An aspartate near the C-terminus of the target, a DNA methylase from Alphaproteobacteria, presents its carboxylate at the end of a helix, where a loop of the starting nanobody gathers around it. All structures and binding effects described here are predicted by computer, not measured.

Target: MHPVRRQISPHAARLRRERTEAEDRFWQAARNRQIDGFKFRFQHSLGPYVADFACLEAMLIVEIDGGQHTETGDARRTAFLEGRGFCVLRFWNNDVLSNLDGVVAVVRGALRDG

Starting nanobody: QVQLVESGGGLVQAGGSLRLSCAASGRDFSSYIMGWFRQAPGKEREFVAVVSGKKGSTDYAHSVKGRFTISRDNAKNTVYLQMNSLKPEDTAVYYCAVNGYDLGGKYSAYWGQGTQVTVSS

The two are predicted to dock like this:
Amino acid sequence: MHPVRRQISPHAARLRRERTEAEDRFWQAARNRQIDGFKFRFQHSLGPYVADFACLEAMLIVEIDGGQHTETGDARRTAFLEGRGFCVLRFWNNDVLSNLDGVVAVVRGALRDG
Amino acid sequence: QVQLVESGGGLVQAGGSLRLSCAASGRDFSSYIMGWFRQAPGKEREFVAVVSGKKGSTDYAHSVKGRFTISRDNAKNTVYLQMNSLKPEDTAVYYCAVNGYDLGGKYSAYWGQGTQVTVSS
């Protein structure tokens, strides 16, 4: 059985590029314990899922969303993570790209409540 | 059926004050981060202030620190923004936001429709 090669649509390619840039922007702000001394891990495996960013010290997950998620898939993922005790914050790509200070402020608030 | 309803916006002279309110409904938001963001014409939306749910920790944009005060009333699911010493640069649509964990397994930020604040010289 041969794999079928598909060309990614221009819309899908743009959304992937924006998500990757948004992830890099947040990572550059969170890495090296820059947010209140908490350690974030990029692309951290948790059971069958990979979290975009995880702070295990605070049981906090940060997810960056391009708007392509289904409600059913998101619900199952969130239920799994919350069953393990994690708080999950999600931000749109554009929130990160255009308002990183706001994203970091929300994340810091969650870390301080932990 | 999360709803966020902002109020308290309007026209004010520079140096004046306004108090914004945002009533949140549809679930218990007591553990959510609540906040205010703003967007001026032709600009990206920017962070103004946030307050955490459990400990009440606050954080402010540099441009408003010392002039604006965020507070919340968890019994009313309401967040407030007291804006003093207003400047023309504060002119924007102000949006309430809540961010946190959804009992139905769905995430994260909910936004209000916004309230206009206009500060005249």
């Amino acid at each position: 059985m041969h794999p079928v090669r598909r060309q990614i649509s221009p819309h899908a390619a743009r959304l992937r590029r924006e998500r990757t840039e948004a992830e890099d922007r947040f990572w550059q702000a969170a890495r090296n314990r820059q947010i209140d001394g908490f350690k974030f891990r990029f692309q951290h495996s948790l059971g069958p899922y990979v979290a975009d960013f995880a702070c295990l010290e605070a049981m906090l997950i940060v997810e960056i969303d391009g708007g392509q998620h289904t409600e059913t898939g998101d619900a199952r993922r969130t239920a799994f993570l919350e069953g393990r005790g994690f708080c999950v914050l999600r931000f749109w790509n554009n929130d990160v790209l255009s308002n990183l200070d706001g994203v970091v402020a929300v994340v810091r608030g969650a870390l301080r409540d932990g | 059926q999360v709803q966020l309803v902002e109020s308290g916006g309007g026209l004010v002279q520079a140096g004046g004050s306004l108090r914004l309110s945002c009533a949140a409904s549809g679930r218990d938001f007591s553990s959510y981060i609540m906040g205010w963001f703003r967007q001026a014409p032709g600009k990206e939306r920017e962070f103004v202030a946030v307050v955490s749910g459990k400990k009440g920790s606050t954080d402010y944009a540099h441009s408003v620190k010392g002039r604006f005060t965020i507070s919340r009333d968890n019994a009313k699911n309401t967040v407030y923004l007291q804006m003093n010493s207003l400047k023309p640069e504060d002119t924007a649509v102000y949006y309430c936001a809540v961010n946190g964990y959804d009992l139905g397994g769905k995430y994260s930020a909910y936004w209000g429709q916004g309230t206009q604040v206009t500060v005249s010289s």

That aspartate is Asp113. Numbering runs sequentially along each chain and follows no antibody scheme.

## Design 1: G53R+G105Q

At first pass, G53R+G105Q seems to hurt predicted binding. In the binder's CDR2, Arg53 keeps glycine's backbone hydrogen bond to target Asp113. In CDR3, Gln105 gives up a backbone bond to target Thr78 and only grazes Glu71. Binder Ile33 also leaves target Gly109. Either substitution could be responsible.

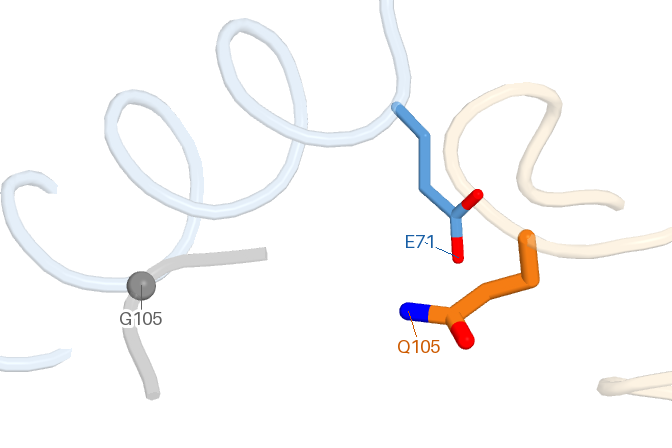
G105Q near target Glu71, with the old side chain gray, the new one orange and target residues blue. These views use one predicted model apiece and draw its polar contacts as dashes; the discussion ignores those that don't recur across predictions.

## Design 2: S57N+Y101D

Against the running best, still the starting nanobody, S57N+Y101D ranks far lower for predicted binding. Binder Asn57 rests on target Arg112 as serine did. Binder Tyr101 lay against target Thr78 and Glu82; aspartate instead reaches Cys87 and the Val88 backbone, but sits close to the negative Glu82. Repulsion plausibly contributes.

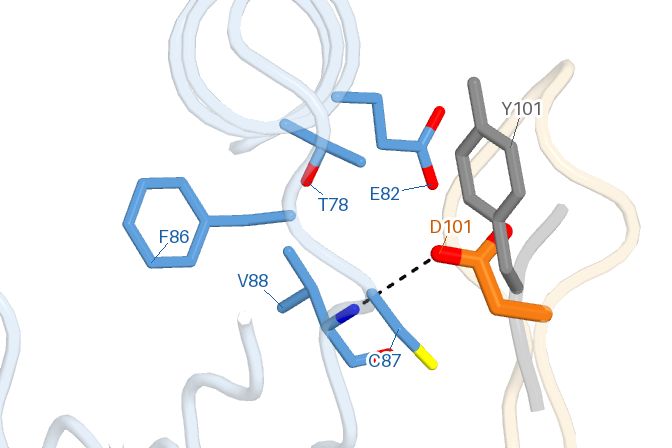
Y101D among target Thr78, Glu82, Cys87 and Val88.

## Design 3: L103E

The sequence containing L103E is predicted to bind far more loosely. Leu103, in CDR3, has no persistent target contact, and the glutamate variant cannot be placed reliably. The contacts do not explain this result.

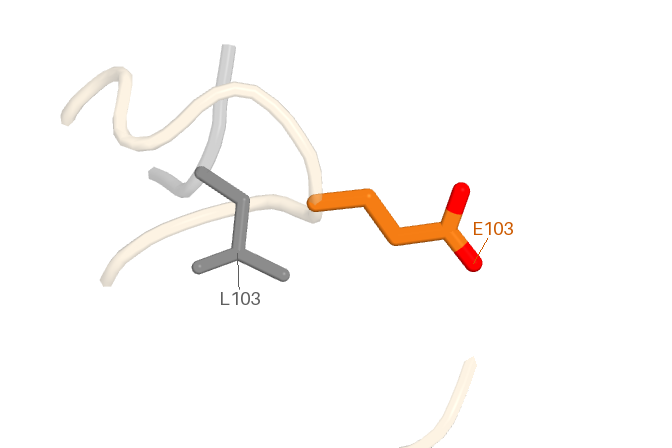
L103E, with no target residue close enough to draw.

## Design 4: L103E+Y107G

L103E+Y107G appears to help predicted binding and becomes the running best. Binder Glu103 finds no steady partner, and Gly107 merely brushes target Arg90, where tyrosine had packed. Elsewhere, binder Thr58 gains a backbone hydrogen bond to target Arg112, and binder Tyr101 reaches target Leu89.

Since L103E alone fares badly, Y107G makes the difference in this background, perhaps by letting CDR3 resettle. Both substitutions carry forward.

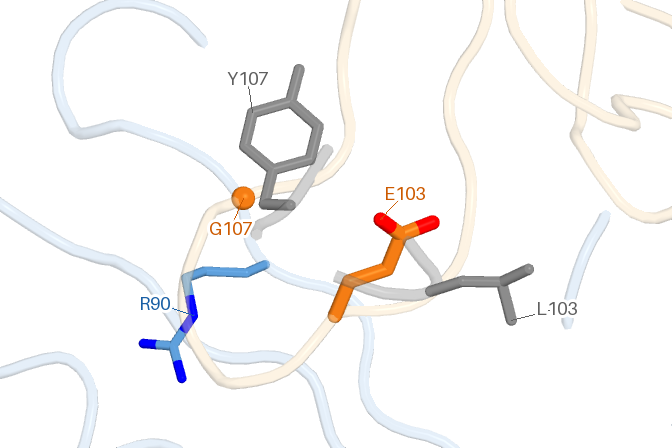
L103E+Y107G, with target Arg90.

## Design 5: D102W

Compared with the running best, D102W ranks lower for computed binding. Binder Asp102 forms a salt bridge with target Arg90, a hydrogen bond with Thr78 and a backbone pairing with Val88. Tryptophan holds none of these, and the new contacts of binder Thr58 and Tyr101 lapse too. A small anion apparently suits this strand edge better than a bulky, neutral ring.

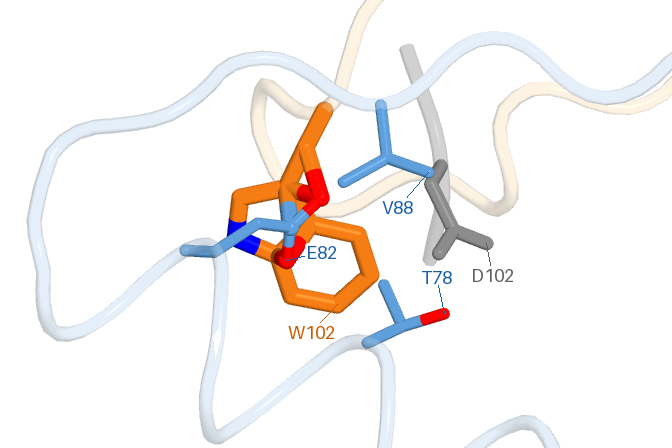
D102W near target Thr78, Glu82 and Val88.

## Design 6: S57E+G107F

With S57E+G107F, the nanobody is expected to bind far more loosely. Binder Ser57 lay against target Arg112 and binder Gly107 skimmed target Arg90; the variant has no dependable pose. An aromatic residue at binder position 107 alongside Glu103 recalls design 3, although S57E may also matter.

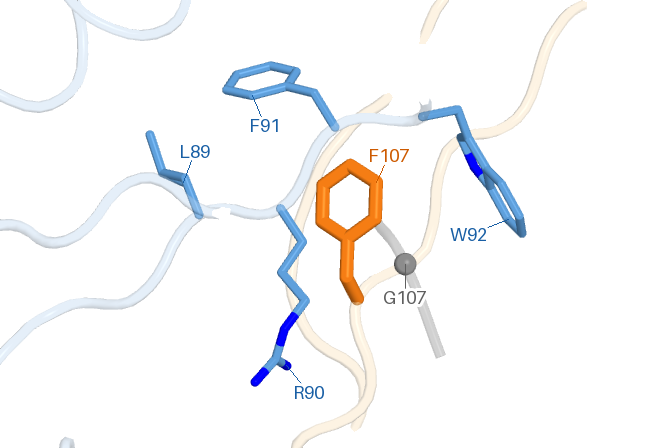
G107F near target Leu89, Arg90, Phe91 and Trp92.

## Design 7: G105W

On a first look, G105W seems neutral for predicted binding, and it is not kept. Binder Gly105 only grazes target Asp74 and Thr78, and tryptophan only grazes Arg90, while binder Phe37 loses target Gly102. The ring probably finds little surface to bury.

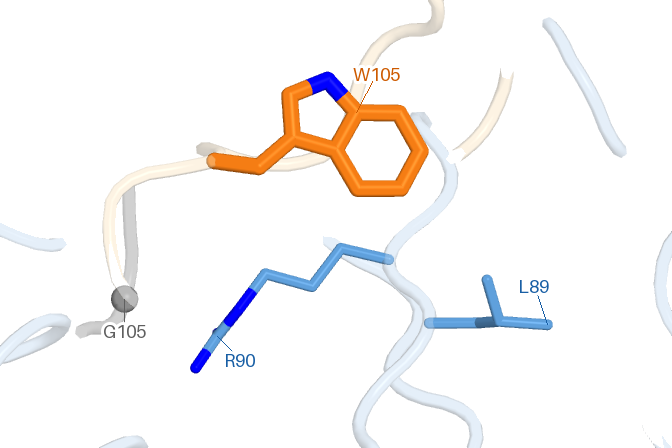
G105W beside target Leu89 and Arg90.

## Design 8: K55Y

Set against the running best, K55Y ranks far lower for modelled binding. Binder Lys55 hydrogen-bonds to the backbone of target Arg112, lies against Asp113 and binds it through its own backbone. With tyrosine, no reliable complex emerges. A flexible cation may fit this acidic helix end better than a rigid ring.

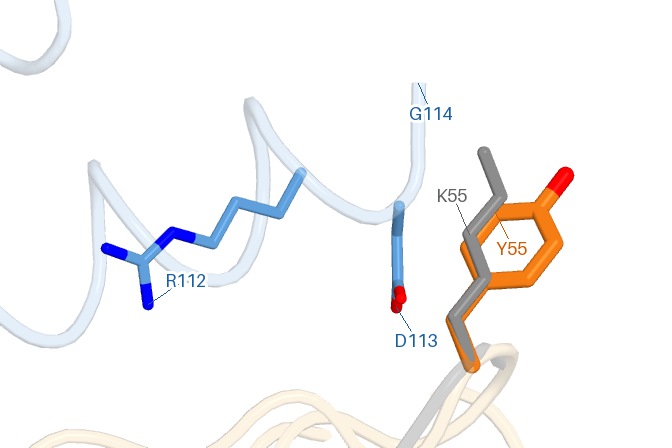
K55Y, overlaid on the earlier pose, with target Arg112, Asp113 and Gly114.

## Design 9: G53S+Y101H

The sequence containing G53S+Y101H is predicted to bind much more loosely. Binder Ser53 adds a hydrogen bond to target Asp113. Binder His101 bonds to target Glu82 and the Val88 backbone, but loses tyrosine's packing against Val88 and Leu89. Binder Thr58 also releases target Arg112. The new polar contacts may not repay the lost packing, though neither substitution is isolated.

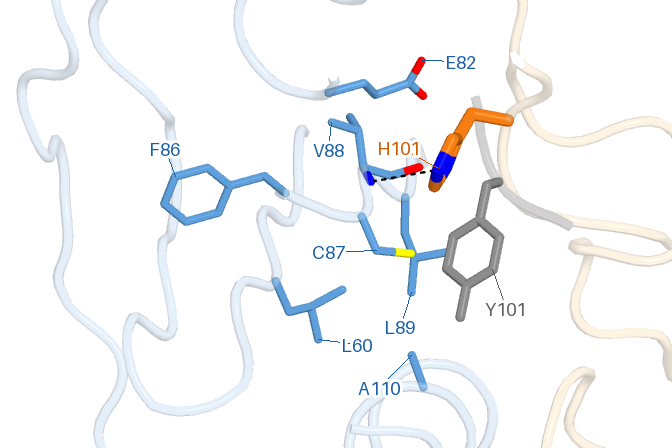
Y101H among target Glu82, Cys87, Val88 and Leu89.

## Design 10: S57D+G104R

S57D+G104R seems to hurt predicted binding severely. Binder Asp57 touches target Arg112 as serine did, gaining no salt bridge, while binder Thr58 loses its bond to that arginine. Binder Arg104 trades glycine's glancing contacts around target Asp74 for one with Glu82. Opposite charges nearby are evidently not enough.

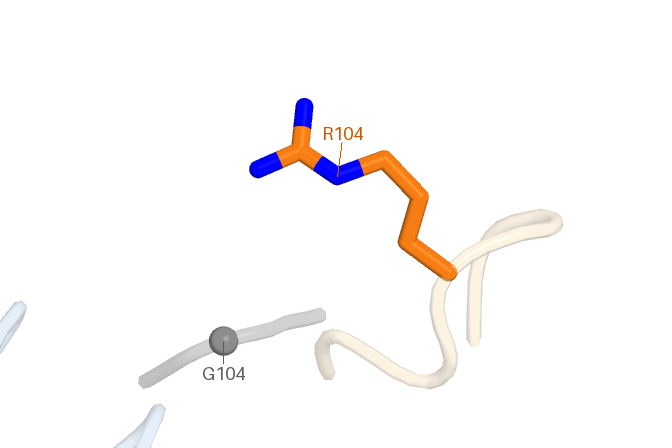
G104R, with no target residue near enough to show.

## Design 11: S52A

Benchmarked against the running best, S52A ranks far lower for predicted binding. Binder Ser52 sits against target Gly109 and hydrogen-bonds to Asp113; the alanine variant finds no convincing placement. Only a hydroxyl is removed, which suggests that its bond to the carboxylate anchors CDR2.

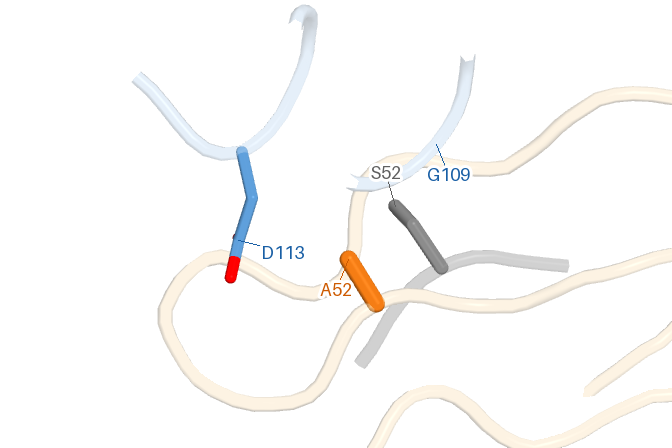
S52A beside target Gly109 and Asp113.

## Design 12: S52D+Y101I

The S52D+Y101I sequence is computed to bind far more loosely, and its pose is uncertain. Binder Asp52 would confront target Asp113 with a like charge in place of a hydrogen-bond donor. Binder Ile101 lacks the ring that covered target Cys87, Val88 and Leu89. Either change could be costly.

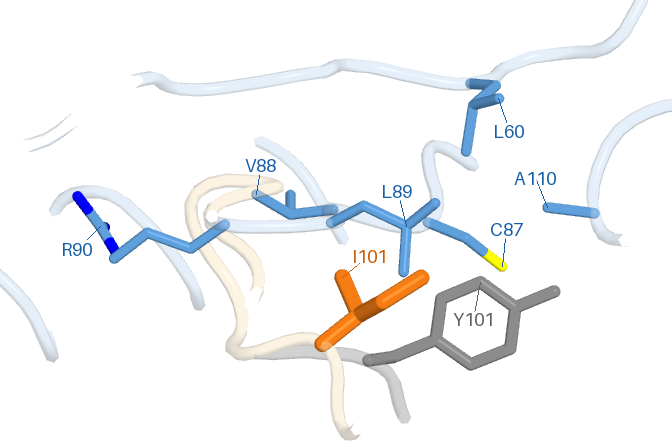
Y101I, overlaid on the earlier pose, near target Cys87, Val88, Leu89 and Ala110.

## Design 13: N99H

N99H appears to help predicted binding and joins L103E+Y107G in the running best. Binder His99, in CDR3, lies against target Val106 as asparagine did. Binder Ile33 loses target Ala110, and binder Tyr101 loses target Val88. The imidazole may cover the nonpolar valine better, but the contacts alone do not explain the gain.

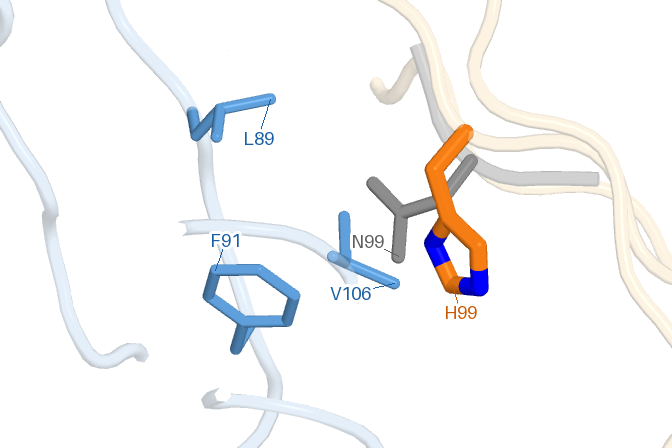
N99H among target Leu89, Phe91 and Val106.

## Design 14: K54I+G100A

Relative to the running best, K54I+G100A ranks far lower for computed binding. Binder Ile54 keeps lysine's contacts with target Asp113 but lacks its charge. Binder Ala100, like glycine, skims target Leu89, and now Val88 too. Binder Ile33 regains target Ala110, while binder Asp59 loses packing against target Arg108. Weaker electrostatic attraction or a stiffer CDR3 might contribute.

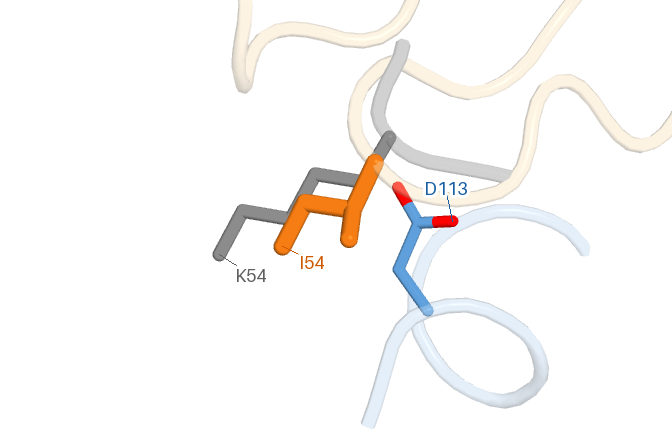
K54I beside target Asp113.

## Design 15: V50E+Y101Q

With V50E+Y101Q, binding is expected to be far looser. Binder Val50 met target Ala105, and binder Tyr101 covered target Cys87, Leu89 and Ala110. The variant yields no trustworthy pose, possibly because both substitutions bring strongly polar groups to nonpolar surfaces.

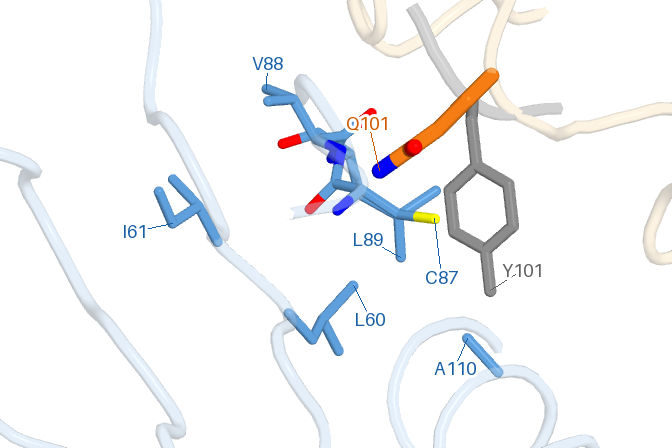
Y101Q, overlaid on the earlier pose, near target Cys87, Leu89 and Ala110.

## Design 16: I33A+G100I

I33A+G100I seems to hurt predicted binding greatly, leaving the pose unresolved. In CDR1, alanine shortens the side chain that reached target Val106 and Gly109. Binder Ile100 adds bulk where glycine skirted target Leu89. A cavity, crowding or both could be at work.

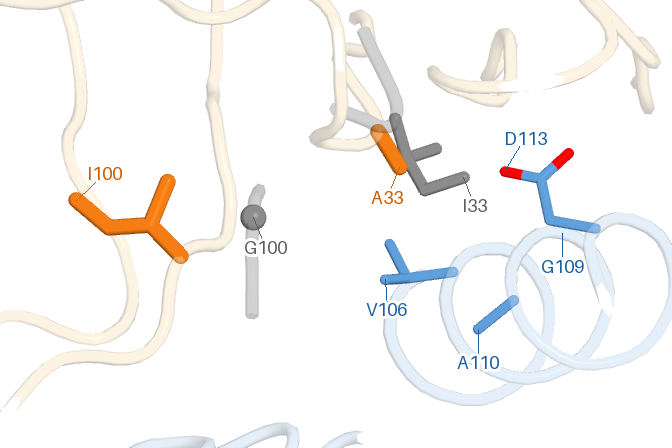
I33A+G100I, with target Val106, Gly109, Ala110 and Asp113.

## What the target wants

The best design overall is N99H+L103E+Y107G. It ranks far above the start for predicted binding, and its interface is modelled with confidence.

Final sequence: QVQLVESGGGLVQAGGSLRLSCAASGRDFSSYIMGWFRQAPGKEREFVAVVSGKKGSTDYAHSVKGRFTISRDNAKNTVYLQMNSLKPEDTAVYYCAVHGYDEGGKGSAYWGQGTQVTVSS

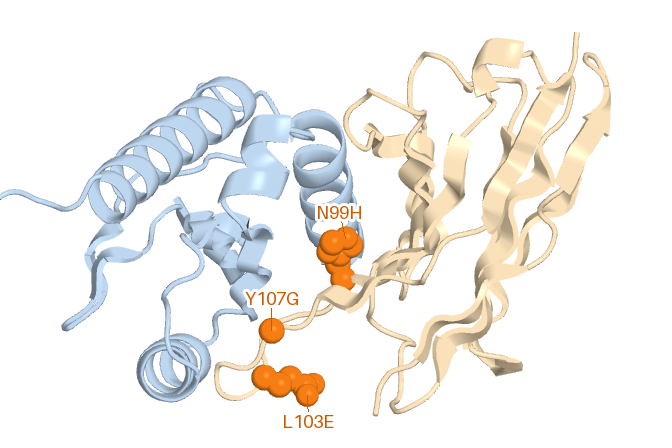
The final complex, with the target pale blue, the binder pale orange and the substituted side chains as orange spheres.

The predictions favor a CDR2 that surrounds target Asp113 with hydrogen-bond donors: the hydroxyl of binder Ser52 and the backbone of Gly53, Lys54 and Lys55, with lysine preferred to tyrosine at 55. Along the target helix, they favor keeping the binder's nonpolar Ile33, Phe37, Phe47 and Val50, although none is tested alone, and placing binder His99 against target Val106. Binder Asp59 pairs with target Arg108.

At the target strand, they favor binder Asp102 opposite target Arg90, and binder Tyr101 over target Cys87 and Leu89. Every replacement of that tyrosine fares badly, though always with another substitution. With Glu103 present, binder position 107 does best as glycine.

The predictions argue against putting acids beside target Asp113 or Glu82, exchanging nonpolar packing for polar groups, and adding bulk to CDR3 glycines, which improves no design here.